# Minibinder variants against a Corynebacterium sodium:proton antiporter

The target is a sodium:proton antiporter from Corynebacterium, possibly a single domain of it.

Target sequence: MNALLYVPWLIKEIVVSAVSLAASALKPRTGFDPVVVNYPLRVRGQWQIFWFSTSITVTPGTLSLGLREPERPGDPTILLVQAVHGSDPRQVIEDLADMEGRLAPSVRDQELLLADDYFRRVS

Starting binder: SLKKLQSYQNALTKKITQFAIAVAEGDDEKADELLEEIKEIANEVLEAAKKDDDSEESFDDASAMMNLILTALEVRKEAAKKLKDDHN

Computed backbone of the complex, before any changes:
């Protein structure tokens, strides 16, 4: 992780997410559609996973729920993430992939091994 | 160890979630208690990062990340307190 580049970007993301969440609460019909996504990690370092998970939890509108170990050799470790604005679960995945790539530039070009059943609606 | 870092991850997630709920409910005393607990966990994480200086991250990077996280939570708490106090 290069904190010199990542920390300023994360500050911006926290502010943007806080404004977006507040703006949604002001609308007559909110766009809240909470989802849990099974995010297939590209990072493998324990500290990388820790900082990625904590970044998600501190960002308004998203919460890291925990890890799920791979069932088969070669499968990725799954990070369970709840997002309150989950009307487009694919966009949730893409935003998480962008954050992971900013935290760990070395994985930026790795394929995201996303399963077909990568999300479920909450309620 | 690996299990200890996962334990810190789980503890932080739980406390930050409880903190966000307390702030949203305007429960200032609960929010203050939870923030102090988060700071205690954060200090333990930074001590673990300091001891593991040959890992993927430097201690300076870990300190910058934890300072960001704690500052974000403190700002959220103080903003909520000020809104509540506007009627005094």
């Amino acid at each position: 992780m290069n904190a010199l580049l990542y920390v300023p970007w994360l500050i911006k993301e926290i502010v943007v997410s806080a404004v977006s969440l507040a703006a949604s609460a002001l609308k007559p019909r909110t766009g809240f559609d909470p989802v849990v996504v099974n995010y297939p990690l590209r990072v493998r370092g324990q500290w990388q996973i820790f900082w990625f998970s904590t970044s998600i939890t501190v960002t308004p509108g998203t919460l890291s729920l925990g890890l799920r170990e791979p069932e088969r050799p070669g499968d990725p470790t799954i990070l369970l993430v709840q997002a309150v604005h989950g009307s487009d679960p694919r966009q949730v995945i893409e935003d998480l992939a962008d954050m992971e790539g900013r935290l760990a530039p070395s994985v930026r070009d790795q394929e995201l091994l996303l399963a077909d059943d990568y999300f479920r609606r909450v309620s | 160890s690996l299990k200890k870092l996962q334990s810190y991850q789980n503890a932080l997630t739980k406390k930050i979630t409880q903190f966000a709920i307390a702030v949203a409910e305007g429960d200032d005393e609960k929010a203050d208690e939870l923030l102090e607990e988060i700071k205690e966990i954060a200090n333990e994480v930074l001590e673990a990062a300091k001891k593991d200086d040959d890992s993927e991250e430097s201690f300076d990077d870990a300190s910058a990340m934890m300072n960001l996280i704690l500052t974000a939570l403190e700002v959220r708490k103080e903003a909520a307190k000020k809104l509540k106090d506007d009627h005094n």

None of these binders was made or assayed, so all structures and binding effects are computed predictions.

## Helix 1 and the N-terminal loop

The substitution A20->H, in binder helix 1, reduced predicted binding. Alanine had no stable contact there, whereas histidine hydrogen-bonded to the backbone of target T57 and V58 and rested against P60. Across the interface, however, binder D61 lost target A3 and binder L68 lost target L10 and I11. The larger side chain may have disturbed how the binder sat, and the starting design remained the current lead.

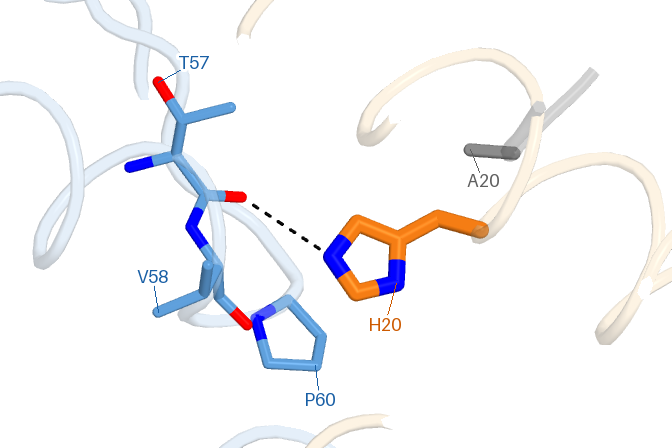
A20->H beside target T57, V58 and P60, with the old side chain in gray, the new one in orange and target residues in blue. Each close-up shows one of several predicted models, with close polar atoms joined by dashes; the text counts only contacts that most of the models share.

With L5->P, also in helix 1, predicted binding was essentially unchanged. Leucine had lain against target Q46, W47 and F50, and the compact, still nonpolar proline no longer reached F50. New contacts from binder S55 to target W47 and from binder E57 to target W51 may have compensated. The variant was not kept.

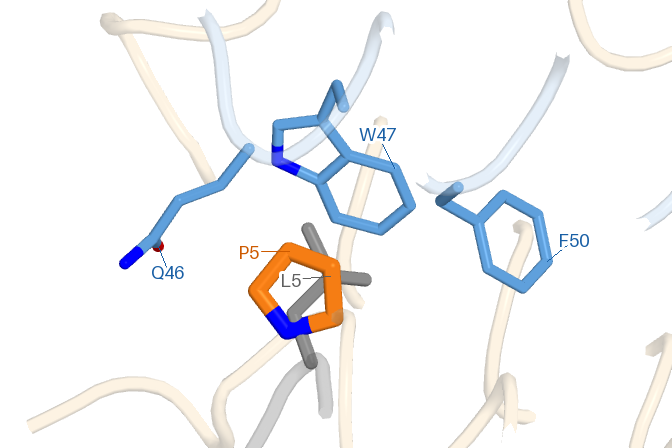
L5->P with target Q46, W47 and F50.

## Helix 3 and the loop before it

A64->I, in helix 3, was predicted to be harmless but brought no gain. Isoleucine settled against target A3 and V7, which alanine had only grazed. Meanwhile binder Q9 lost its hydrogen bond to target S53 and binder I69 left target V58, possibly offsetting the added hydrophobic contact. The lead stayed as it was.

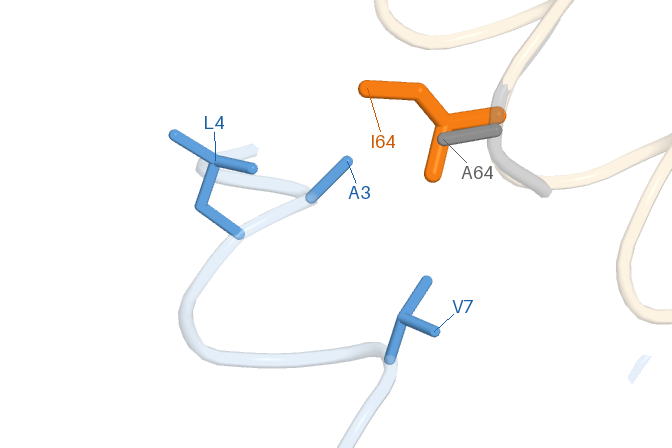
A64->I with target A3, L4 and V7.

Combining A62->V and L68->I in the same helix was predicted to weaken binding greatly. Valine touched target W51 as alanine had, and isoleucine kept target V7 and I11 but not L10. Both new residues branch at the beta carbon, which can fit awkwardly in a helix, but their effects could not be separated.

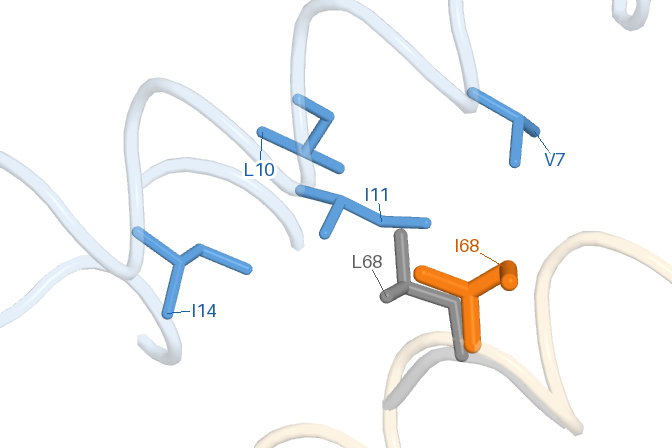
L68->I with target V7, L10, I11 and I14.

H87->N left predicted affinity about level and was not adopted. Neither residue, at the far end of helix 3, made lasting contact with the target.

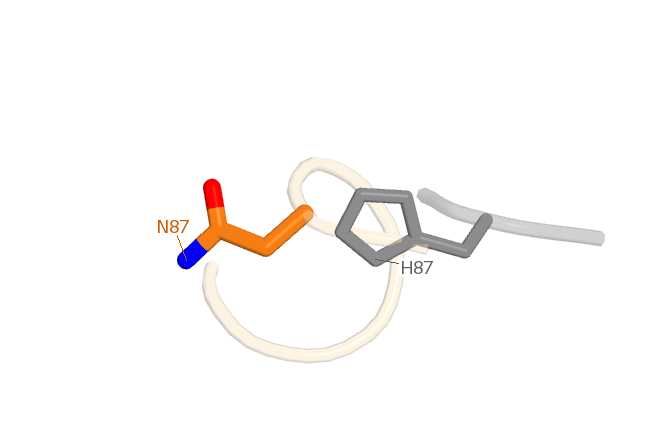
H87->N, with the old binder overlaid on the new pose and no target residue near enough to draw.

The loop substitution E57->S also made little difference to predicted binding. Glutamate had brushed target W47, Q48 and W51, while the shorter serine sat against W47. Exchanging one modest polar contact for another did not displace the lead.

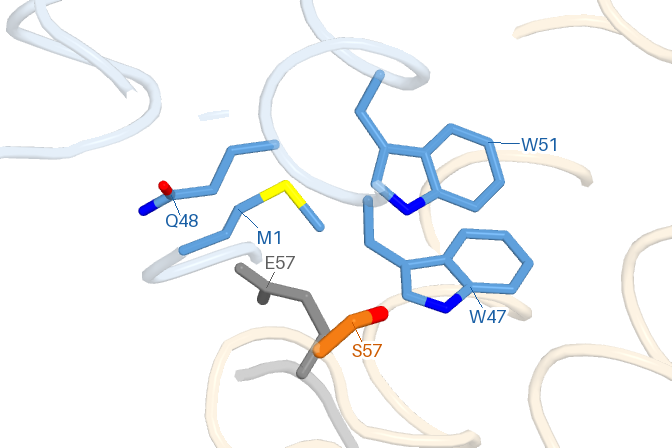
E57->S with target M1, W47, Q48 and W51.

## Positions around the rim

K4->S, in the binder's N-terminal loop, improved predicted binding. Neither lysine nor serine held a contact with the target, so the contacts do not explain the result. Serine often caps the start of a helix and might have steadied helix 1, though that is conjecture. This variant became the current lead.

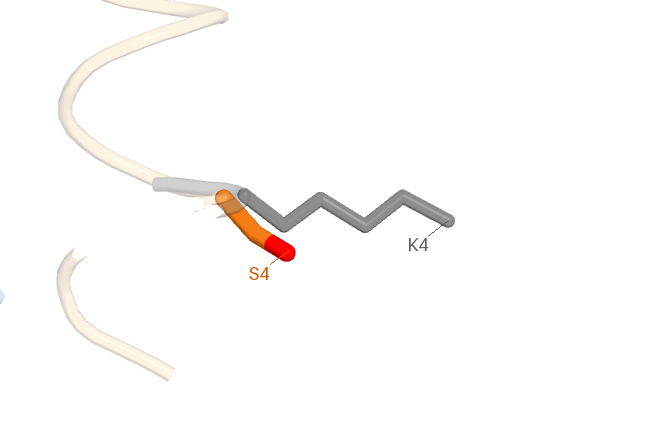
K4->S, with no target residue near enough to draw.

A variant carrying A20->H and S58->A underperformed the new lead in silico. Histidine again bonded to the backbone of target T57 and V58, and the loop alanine met target W47 and Q48, where serine had no regular partner. Binder D61, A62 and M65 lost target A3, W51 and M1, respectively. Since A20->H had already been unfavorable alone, S58->A could not be judged from this pair.

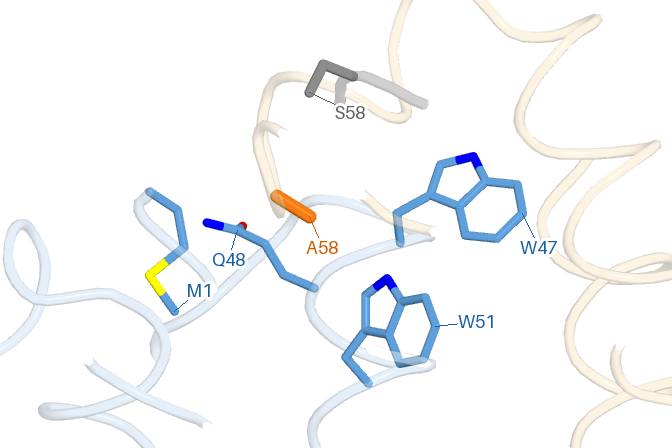
S58->A with target M1, W47, Q48 and W51, the old binder overlaid on the new pose.

Predicted affinity fell sharply with S1->L. Like serine, leucine only skimmed target Q46, so its hydrophobic surface found little to cover. Farther away, binder M65 lost target V7 and binder L73 lost target V58. How a change at the terminus produced so large an effect was unclear.

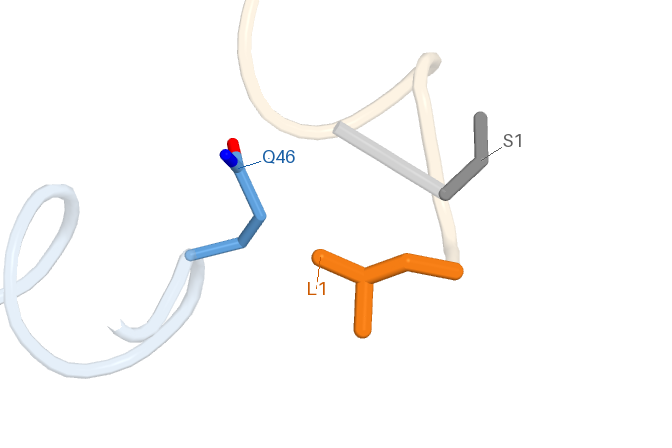
S1->L with target Q46.

N43->D, in helix 2, was neutral for predicted binding and was not carried forward. Neither the amide nor the added negative charge engaged the target.

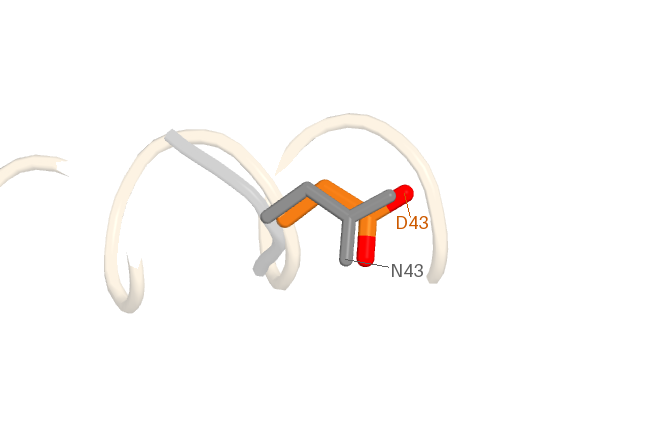
N43->D, with no target residue near enough to draw.

## Helix 1 along the target's Q46 to P60 stretch

A20->H, applied alone to the current lead, was predicted to be very harmful. Histidine once more gave this otherwise unengaged position hydrogen bonds to the backbone of target T57 and V58, along with contact with P60, and binder I16 gained target V58. These additions do not account for the decline. Every variant with H20 had underperformed in silico, a reminder that new hydrogen bonds need not repay the cost of burying and accommodating a polar ring.

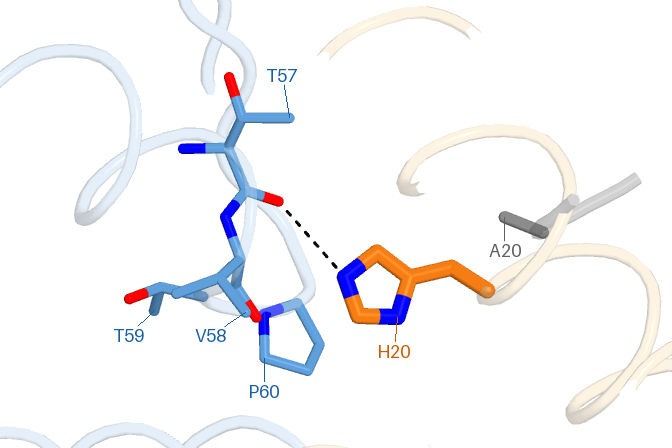
A20->H with target T57, V58, T59 and P60.

Together, Q9->H and L12->N greatly reduced predicted binding. In the lead, both helix 1 residues lay against target F50, and Q9 also hydrogen-bonded to target S53. The variant could not be placed reliably on the target, so its contacts were unknown. Replacing leucine with a polar amide beside an aromatic ring was a plausible cause, but histidine may also have failed to do the job of the flexible glutamine.

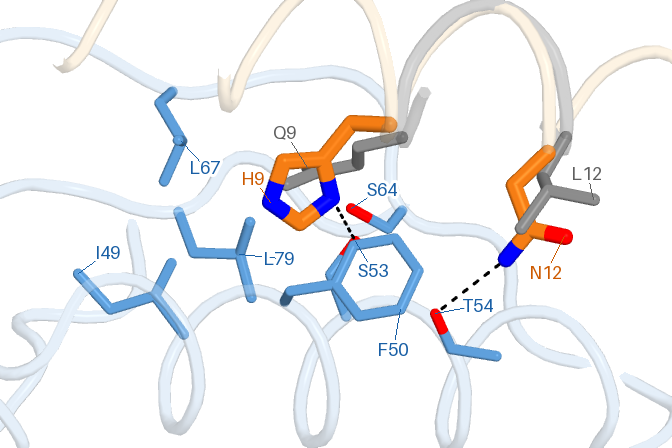
Q9->H and L12->N with nearby target residues, including F50, S53 and T54.

The pair L5->R and R76->Y was predicted to weaken binding severely. Arginine at position 5 kept target Q46 and W47 but lost F50. In helix 3, tyrosine reached target A18 and P60, where the original arginine had only grazed P60. Binder L2, D61 and M65 also gave up contacts. Proline at position 5 had lost F50 without penalty, so a charge beside the aromatic patch, or the tyrosine itself, seemed a likelier cause.

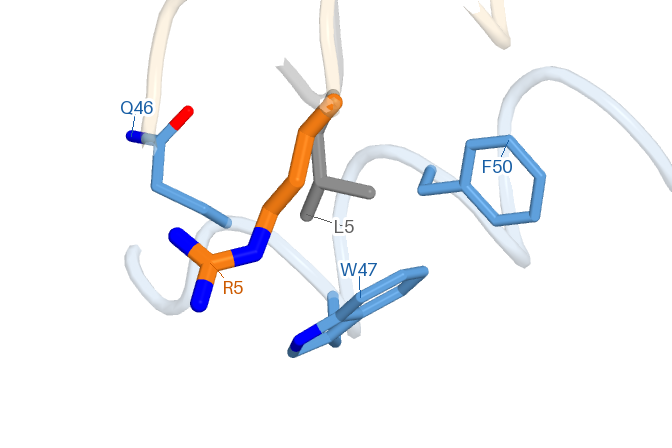
L5->R with target Q46, W47 and F50.

L5->H with D61->I likewise fell far below the lead in predicted affinity. Histidine hydrogen-bonded to target Q46 and W47 but gave up leucine's contact with F50. Isoleucine, in helix 3, added target M1 to the A3 contact that aspartate had made, while binder M65 lost target V7. The results at position 5 were consistent with a preference for nonpolar side chains, although neither polar replacement was tried alone.

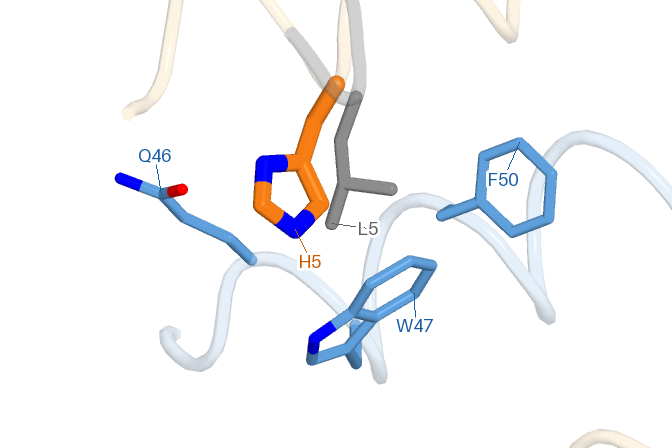
L5->H with target Q46, W47 and F50.

## The target's N-terminal helix and W47 patch

E56->V together with L68->I lowered predicted affinity. The loop glutamate had lightly touched target G45 and Q48, and valine made no lasting contact. Isoleucine again held target V7 and I11 without L10. Its presence in both this variant and the earlier pair cast suspicion on it without isolating its effect.

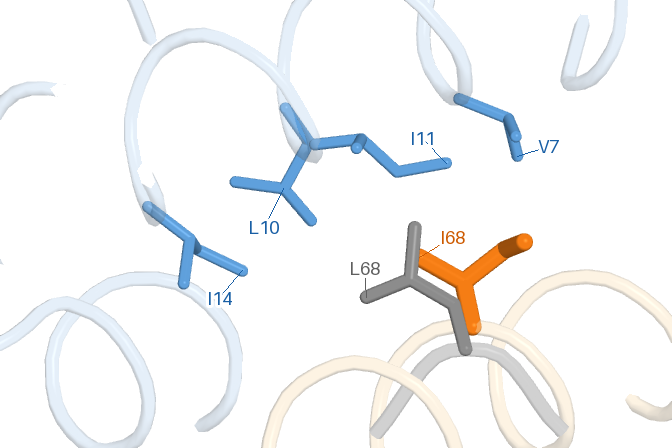
L68->I with target V7, L10, I11 and I14.

With L2->I and A48->F, predicted binding was about unchanged. Binder L2 had rested on target Q46 and made a backbone hydrogen bond to it, and isoleucine did neither. Phenylalanine in helix 2 met target W47 as alanine had, and binder M66 gained target F50. The changes may have offset each other or simply mattered little, and neither was kept.

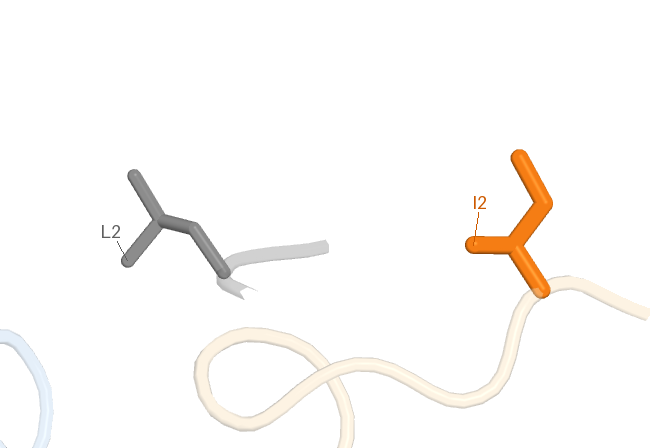
L2->I, with the old binder overlaid on the new pose and no target residue near enough to draw.

L68->F underperformed the current lead in silico. The ring touched target V7 and I11 but missed L10, which leucine had reached, and binder M65 lost target M1. A rigid aromatic group may have been too bulky to lie well against this aliphatic face of the target helix.

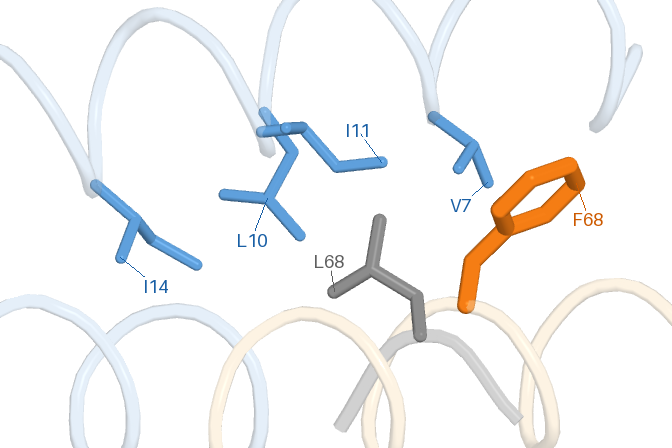
L68->F with target V7, L10, I11 and I14.

A64->I combined with L68->G was predicted to strengthen binding. Isoleucine covered target A3 and L4, where alanine had only skimmed A3 and V7, and glycine gave up nearly all of leucine's contact with target V7, L10 and I11. Binder M65 gained target A3, T71 gained target I11, and I16 gained target V58, while binder L2 and A62 lost their contacts.

Removing bulk at position 68 may have let helix 3 settle more favorably, which would also fit the poor results with isoleucine and phenylalanine there. Evidently the L10 contact was dispensable. A64->I had been neutral on the starting design and L68->G was never tried alone, so the gain belonged to the pair, which was carried into the new lead.

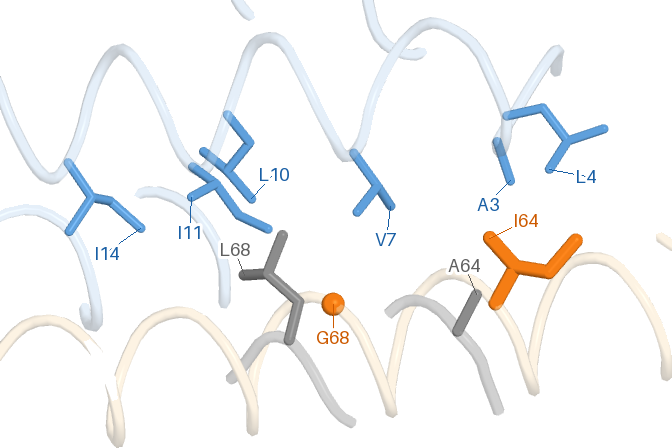
A64->I and L68->G with target A3, L4, V7, L10, I11 and I14.

I64->E with M65->G reduced predicted binding by a large margin. Glutamate kept target A3 but lost L4. Methionine had spanned target M1, A3, Y6 and W51, whereas glycine only grazed A3, V7 and W51. Binder E56 and E57 also lost contacts, though L2 regained target Q46. The pair probably stripped too much hydrophobic surface from helix 3, and a second nearby glycine may have loosened the helix. The lead was retained.

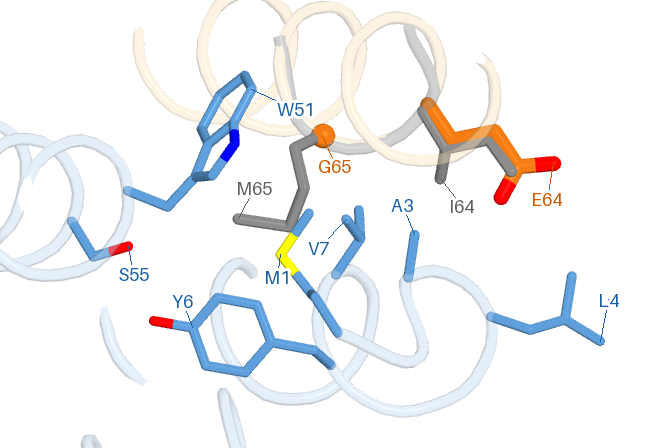
I64->E and M65->G with target residues including M1, A3, L4, Y6 and W51.

## The resulting design and the target's preferences

The best design carried K4->S, A64->I and L68->G. It outperformed the starting binder in silico, and its interface was predicted with confidence.

Final binder: SLKSLQSYQNALTKKITQFAIAVAEGDDEKADELLEEIKEIANEVLEAAKKDDDSEESFDDASIMMNGILTALEVRKEAAKKLKDDHN

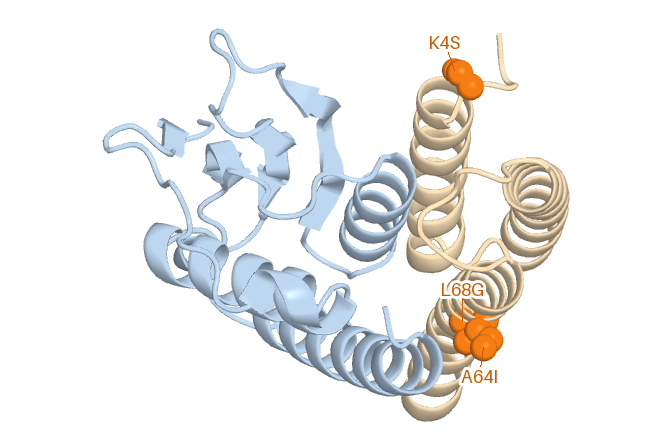
The final complex, with the target in pale blue, the binder in pale orange and side chains that differ from the start as orange spheres.

The predictions favored nonpolar coverage of the target's aromatic residues W47, F50 and W51. Binder L5, L12, V45, A48 and A49 covered W47 and F50, while M65, M66 and I69 met W51. Polar residues complemented this core: binder Q9 hydrogen-bonded to target T54, D52 to W47, E56 to the Q48 backbone and E57 to W51. Many of these positions were never varied, so their roles rested on the modelled structure alone.

Against the target's N-terminal helix, the predictions favored hydrophobic side chains at binder positions 64 and 65 combined with glycine at 68, with binder T71 and A72 meeting target I11 and I14. Near target T57 to P60, binder I16, L73 and R76 supplied the contacts, and position 20 did better as alanine. Serine was preferred at binder positions 1 and 4, for reasons the contacts did not reveal.

Single substitutions argued against histidine at binder position 20, leucine at 1 and phenylalanine at 68. Paired substitutions argued less directly against polar residues at 5 and 12, isoleucine at 68, and removing the hydrophobic side chains at 64 and 65 together. Added hydrogen bonds at the edges did not by themselves improve predicted binding, and the models favored keeping the hydrophobic core covered without crowding it.